# A minibinder against YybR

The starting design was a 77-residue helical minibinder against YybR, a putative bacterial HTH-type transcriptional regulator. All structures and outcomes described here were computed, and none was measured.

Target sequence: MNKDNYCPLNYTMNLIGTKWKPLILFHLLDGPLRSGLLQKKITGISNKMFTQTVRELEKDGLISRKVFAVVPPKVEYKLSLRGISLEGVLRSMDEWGLQDNQTEKKVH

Starting binder sequence: SDEIEGEDYEDLSIFLLQDIDDEVFERLPPDIKAKYEAFVARVLAGEELSEEEKEKEEIILREIIREVLRIRKELAQ

Modelled complex:
């Protein structure tokens, strides 16, 4: 039995284990966003990284893209059902970060 | 910097389908607007391109993106 196949955290990290993937998913928890606004919510992400990351998230079925039939084109991203299932994980990562940051400031 | 260097057809497509400011679009040269509109129509129609067609289309998409980026830079000044 391969230990990597038996370790669910490894499975999760292979799916969302980059800096930008959980951040994009997190900002979509409150509903669909236009692509420009979504990108602006993620401080420091380049156009190239944003494009690559949404391409990968869509390929993995975590988000969906809606292209509106207008000129100029407009695009909206939203979580799929699979993406929505990560809500508890994403919010826990956010909460841990908040509490750990506050604890480290008080100690140091 | 040229954010589209080394990108393949799908990356260029995704770039152009993302939100473009109305002011940027309105300032595009007419021939570039026509190419952009044709690209959007092809995407919405679901047309599949051969690898040869993708290579030709990449040239067109890069031309459009360079104009978009040029105008964004002008408006940011």

The binder's acidic opening loop and first helix lay along the target helix bearing Asn47, Lys48, Thr51 and Arg55. Its second and third helices covered the target loop containing Val71, Pro72 and Pro73. Each round mutated the working design, meaning the best binder so far.

## The first helix and its flanks

Round 1 changed aspartate 8 to alanine, aspartate 19 to arginine and arginine 72 to proline. The aspartates had formed salt bridges with target Arg55 and Arg34, respectively, while the arginine grazed target Asn47. The variant was predicted to be a weaker binder. It could not be placed reliably, but lost charge pairs or a helix-breaking proline may have contributed.

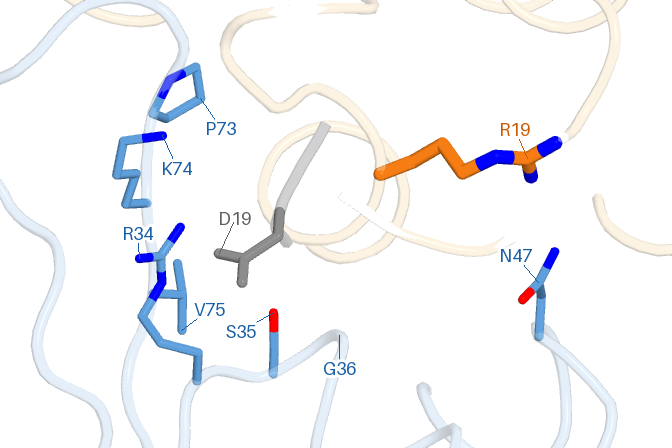
Aspartate 19 to arginine, overlaid on the earlier pose near target Arg34 and Ser35, with the old side chain gray, the new orange and target residues blue. In every panel, a dashed line is a polar contact in that particular model; the description keeps to bonds found in a majority of the models.

Round 2 changed glutamate 10 to aspartate, glutamine 18 to methionine and leucine 44 to lysine. On the target, the glutamate had met Arg55, the glutamine Phe50 and Thr51, and the leucine Val67 and Ala69. The computed effect on binding was a reduction. The pose was again uncertain, leaving a lost hydrogen bond or a charge against nonpolar surface as possible causes.

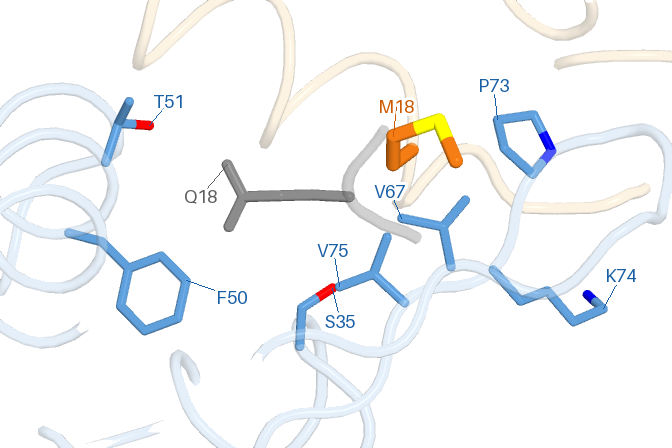
Glutamine 18 to methionine, overlaid on the earlier pose near target Phe50 and Thr51.

Round 3 changed aspartate 11 to leucine and aspartate 22 to glutamate, replacing the salt-bridge partners of target Arg55 and Lys74. The modelled hold tightened, and this became the working design. Binder Leu11 rested against target Thr51, Gln52 and Arg55, and binder Glu22 against target Pro72. Added packing plausibly outweighed the lost charge pairs.

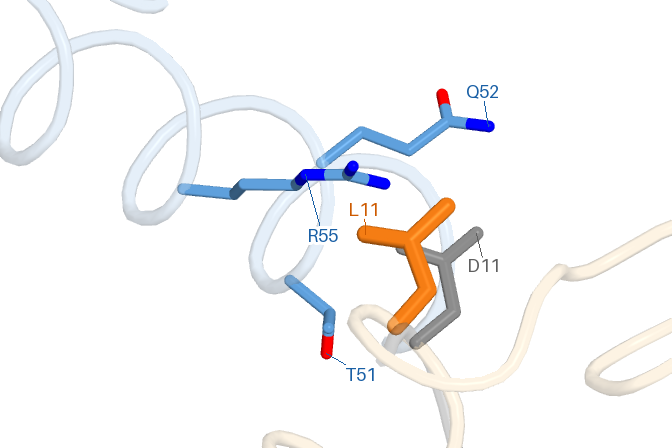
Aspartate 11 to leucine, with target Thr51, Gln52 and Arg55.

Round 4 changed isoleucine 14, which touched target Thr51, Arg55 and Arg65, to tryptophan. The mutation was expected to strengthen the complex and was kept. The ring spanned target Val54, Arg55, Glu58, Arg65 and Tyr77, probably filling the space between helix and strands more fully.

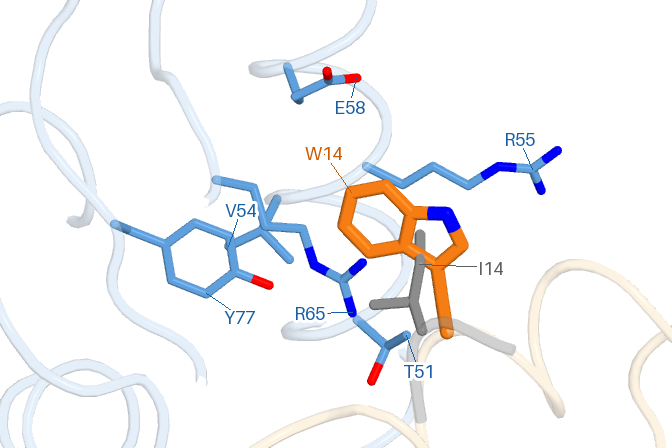
Isoleucine 14 to tryptophan, with target Val54, Arg55, Glu58, Arg65 and Tyr77.

Round 5 changed aspartate 2 to serine, tryptophan 14 to aspartate and aspartate 19 to tryptophan. Besides the tryptophan's patch, these positions had contacted target Asn47 and Lys48 (position 2) and Arg34 and Ser35 (position 19). The variant was predicted to bind far more weakly. Binder Ser2 had no stable partner, while Asp14 paired with target Arg65 and Trp19 met target Asn47. Losing the ring at 14 likely contributed.

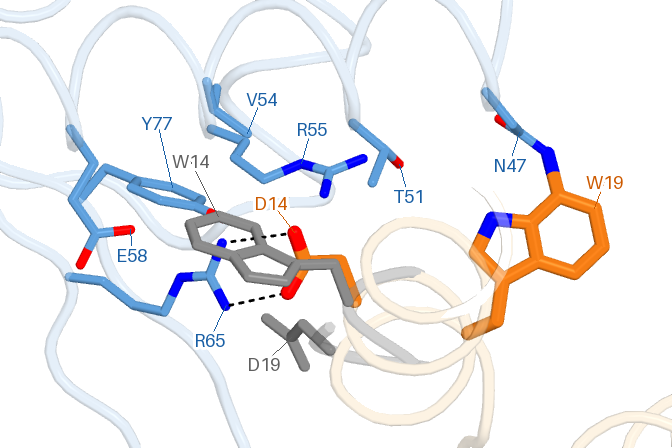
Tryptophan 14 to aspartate and aspartate 19 to tryptophan, with target Asn47, Arg55 and Arg65.

## The loops facing target Asn47 and Lys48

Round 6 changed aspartate 19, next to target Arg34 and Ser35, to tyrosine. The predicted effect was reduced binding. The tyrosine hydrogen-bonded to target Gln39 and leaned on Asn47. This may not have repaid the lost salt bridge, or binder Gln18's lost contact with target Phe50.

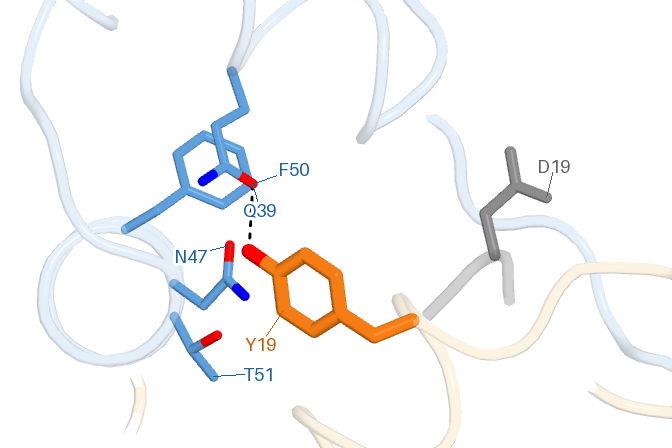
Aspartate 19 to tyrosine near target Gln39 and Asn47, with the old binder overlaid on the new pose.

Round 7 changed glutamate 7, salt-bridged to target Lys48, to phenylalanine. The modelled hold loosened greatly. The ring touched only that lysine, apparently a poor exchange for the charge pair.

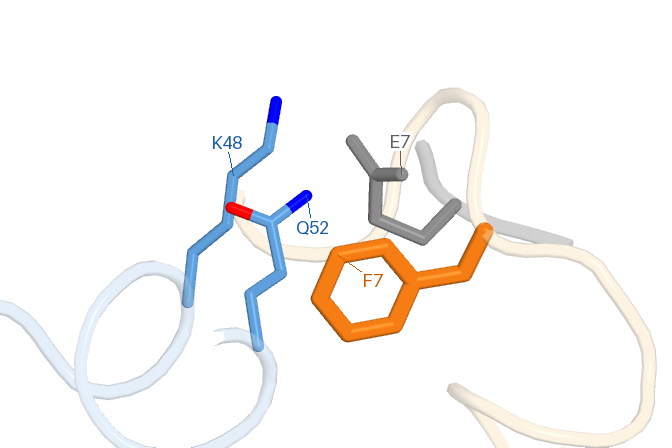
Glutamate 7 to phenylalanine, with target Lys48 and Gln52.

Round 8 combined glutamate 7 to phenylalanine, aspartate 19 to tyrosine and glutamate 37 to leucine. The first two residues had paired with target Lys48 and Arg34, and the third skimmed target Val71. The set was expected to strengthen the complex greatly and became the working design.

Binder Phe7 now reached target Thr51 and Gln52 as well as Lys48. Binder Tyr19 again met target Gln39 and Asn47, while Leu37 only brushed target Val71. Two individually unfavorable mutations thus belonged to a favorable set, perhaps through a shift in seating, though the contacts did not fully explain it.

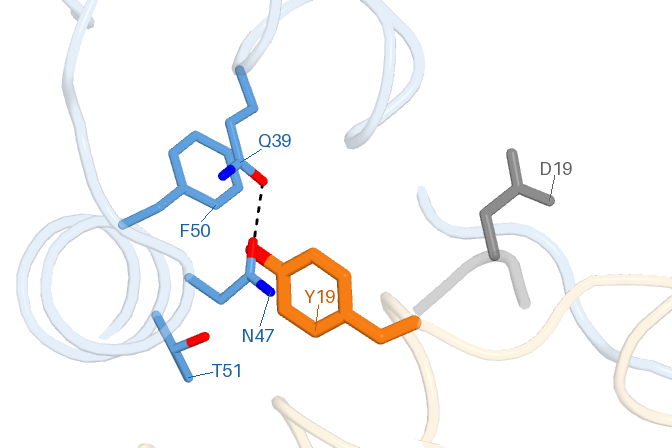
Aspartate 19 to tyrosine near target Gln39, Asn47 and Thr51, with the old binder overlaid on the new pose.

Round 9 changed glutamate 3, hydrogen-bonded to target Asn47, to isoleucine. The variant was predicted to be a weaker binder. The isoleucine hardly reached target Lys48, and binder Glu5 lost its backbone hydrogen bond to that lysine, suggesting that polar contacts had steadied the loop.

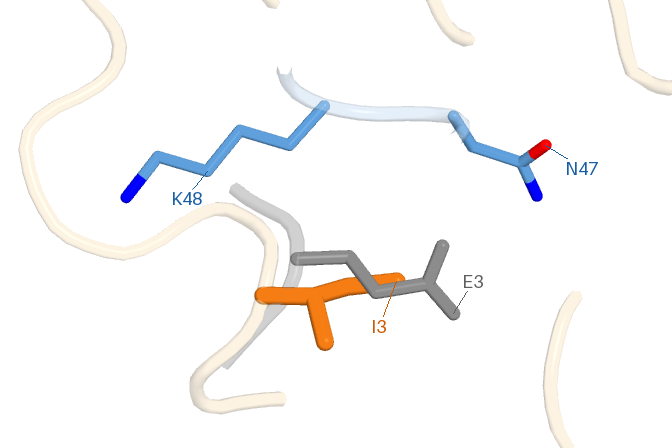
Glutamate 3 to isoleucine, with target Asn47 and Lys48.

## Across the target helix and proline loop

Round 10 changed phenylalanine 15 to tyrosine, isoleucine 20 to phenylalanine and phenylalanine 25 to tyrosine. On the target, the first had touched Asn47 and Thr51, the second grazed Pro72, and the third covered Val71 and Pro72. The computed effect was a large reduction in binding. Binder Phe20 settled against target Pro72, but Tyr15 kept only target Asn47 and Tyr25 only target Val71. The added hydroxyls or bulk may have disturbed a close fit.

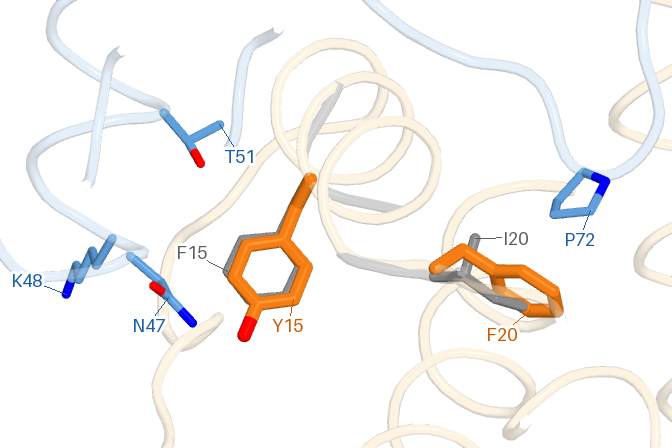
Phenylalanine 15 to tyrosine and isoleucine 20 to phenylalanine, with target Asn47, Thr51 and Pro72.

Round 11 changed glutamate 10, paired with target Arg55, to aspartate. The modelled hold was essentially unchanged, and the working design kept glutamate. The salt bridge survived, suggesting that either length could deliver the charge.

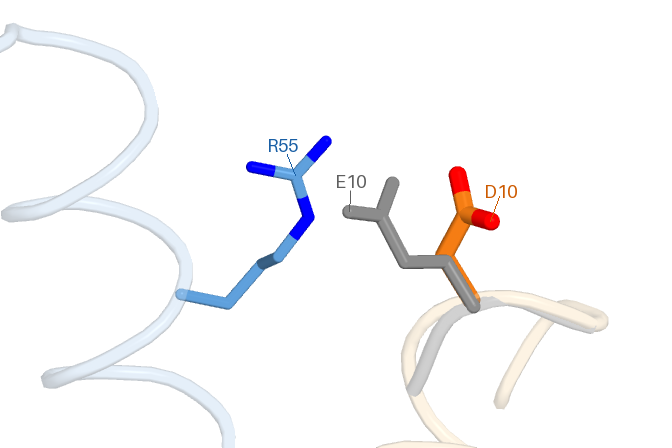
Glutamate 10 to aspartate, with target Arg55.

Round 12 changed tryptophan 14 to glutamate, glutamine 18 to aspartate and tyrosine 19 to phenylalanine. The tryptophan had covered the patch around target Val54, while the glutamine hydrogen-bonded to target Thr51 and Tyr77, and the tyrosine to target Gln39. The set was expected to weaken the complex greatly. Binder Glu14 and Asp18 gained salt bridges to target Arg55 and Arg65, and binder Phe19 kept its packing without the hydrogen bond. Replacing the large ring with a negative charge near target Glu58 was probably part of the cost.

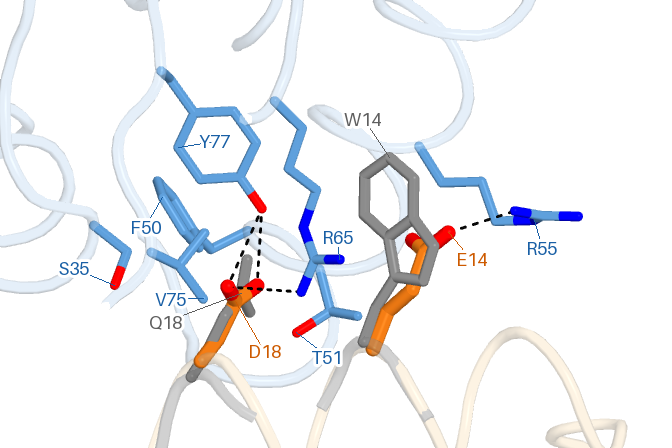
Glutamine 18 to aspartate and tryptophan 14 to glutamate, with target Arg55, Arg65 and Tyr77.

Round 13 changed phenylalanine 7, lying against target Lys48, Thr51 and Gln52, to tyrosine. The variant was predicted to bind more weakly. It kept those contacts and added a hydrogen bond to the lysine's backbone, so the contacts offered no explanation. Stripping water from the hydroxyl may have been costly.

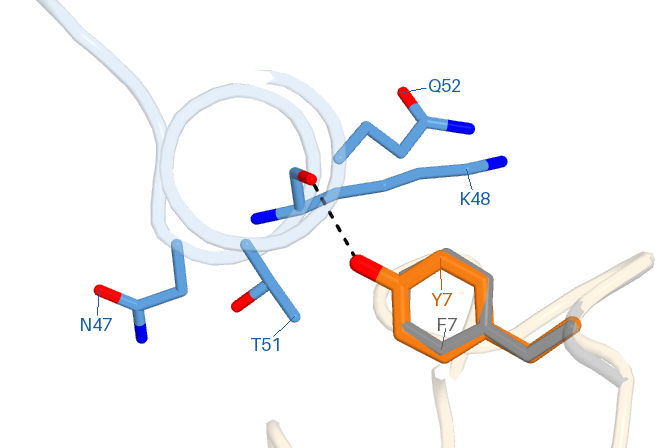
Phenylalanine 7 to tyrosine, with target Lys48, Thr51 and Gln52.

Round 14 changed glutamate 3 to threonine, tryptophan 14 to histidine and valine 40 to phenylalanine. These had contacted the target at Asn47, the Val54 patch and Pro73, respectively. The computed effect was a large reduction in binding. Binder Thr3 met target Lys48, and binder Phe40 spread across the proline loop. Binder His14 hydrogen-bonded to target Glu58 but missed Val54 and Tyr77, again suggesting that ring size mattered.

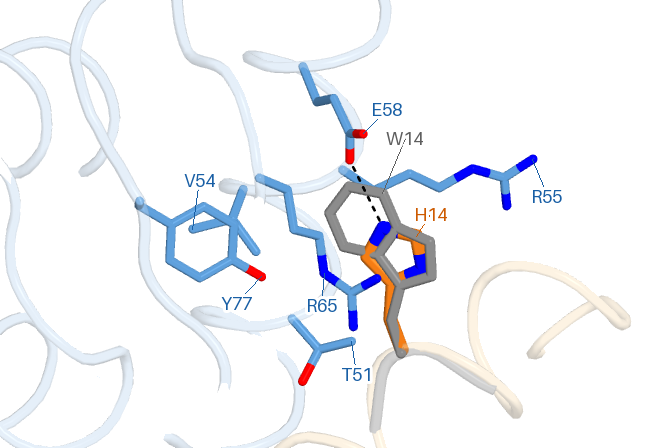
Tryptophan 14 to histidine, with target Val54, Glu58 and Tyr77.

Round 15 changed leucine 11 to aspartate, glutamate 22 to aspartate and arginine 72 to lysine. On the target, the leucine had covered Thr51, Gln52 and Arg55, the glutamate touched Pro72, and the arginine grazed Asn47. The modelled hold loosened. Salt bridges to target Arg55 and Lys74 returned, and binder Lys72 made no lasting contact. As in round 3, packing seemed worth more than these charge pairs.

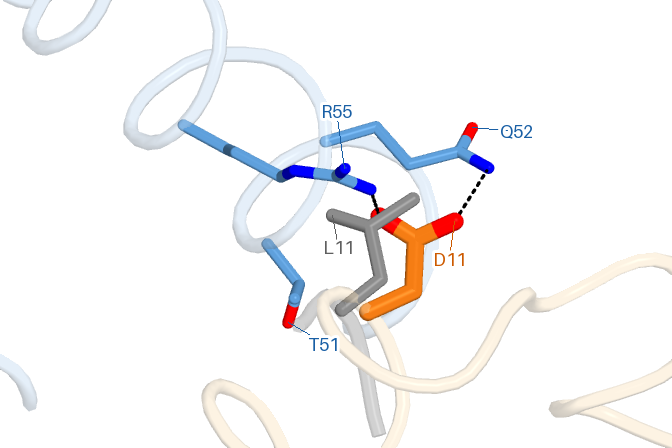
Leucine 11 to aspartate, with target Thr51, Gln52 and Arg55.

Round 16 changed leucine 37 to glutamate and valine 40 to alanine in the third helix. The leucine had skimmed target Val71, and the valine rested on Pro73. The pair was expected to leave the complex about as stable and was not kept. Binder Ala40 still reached the proline, while Glu37 had no steady partner. This hinted that binder Leu37 was not essential to the gain in round 8.

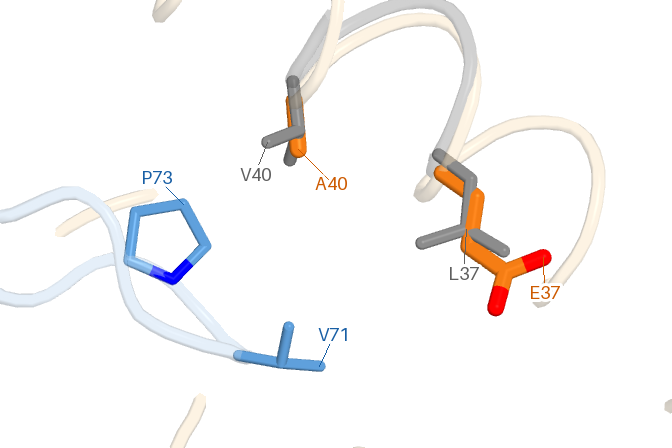
Valine 40 to alanine and leucine 37 to glutamate, with target Val71 and Pro73.

Round 17 changed leucine 11 to tyrosine, valine 40 to isoleucine and arginine 72 to methionine. Their target contacts had been Thr51, Gln52 and Arg55 for the leucine, Pro73 for the valine and, faintly, Asn47 for the arginine. The variant was predicted to be a far weaker binder. Positions 40 and 72 kept their contacts, but binder Tyr11 lost target Arg55 and binder Phe7 lost target Thr51. The larger ring may have crowded the opening loop.

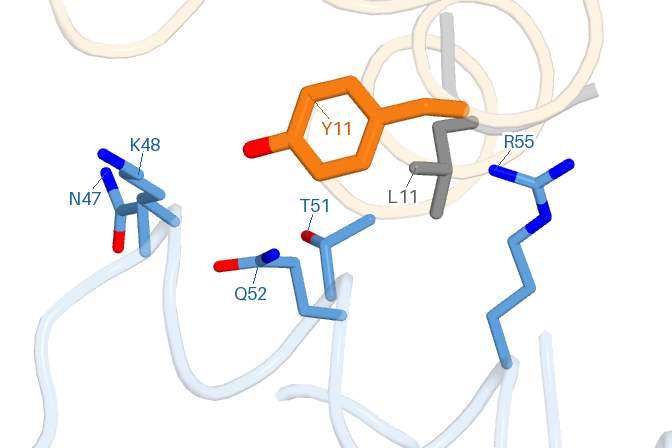
Leucine 11 to tyrosine, with target Lys48, Thr51, Gln52 and Arg55.

## The whole interface

The best design came from round 8, with a confidently modelled interface and far better predicted binding than the start. It carried the new residues Phe7, Leu11, Trp14, Tyr19, Glu22 and Leu37.

Final binder sequence: SDEIEGFDYELLSWFLLQYIDEEVFERLPPDIKAKYLAFVARVLAGEELSEEEKEKEEIILREIIREVLRIRKELAQ

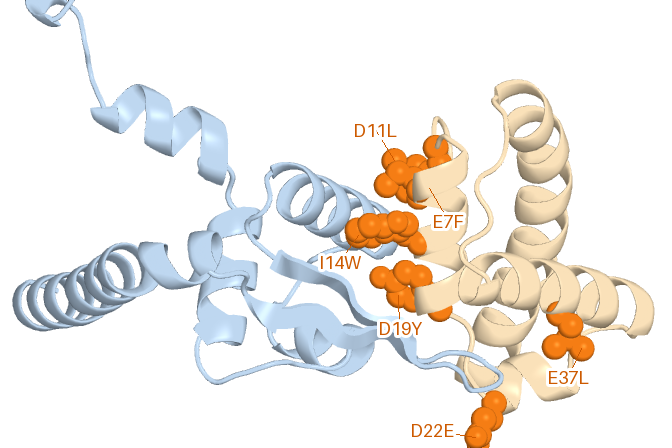
The final complex, with the target pale blue, the binder pale orange and side chains that differ from the start as orange spheres.

The predictions favored a nonpolar binder ridge along the target helix from Lys48 to Arg55: phenylalanine at 7, leucine at 11 and, most clearly, tryptophan at 14. Around it they favored hydrogen bonds from binder Glu3 and probably Gln18, and accepted either acid at 10. Binder Phe7 and Tyr19 helped only when introduced in combination. Binder Phe25, Tyr36 and a small nonpolar residue at 40 covered the target's proline loop.

The predictions disfavored isoleucine at 3 and tyrosine at 7. On the less direct evidence of grouped mutations, they also argued against smaller polar residues at 14, aspartate or tyrosine at 11, and added hydroxyls at 15 and 25.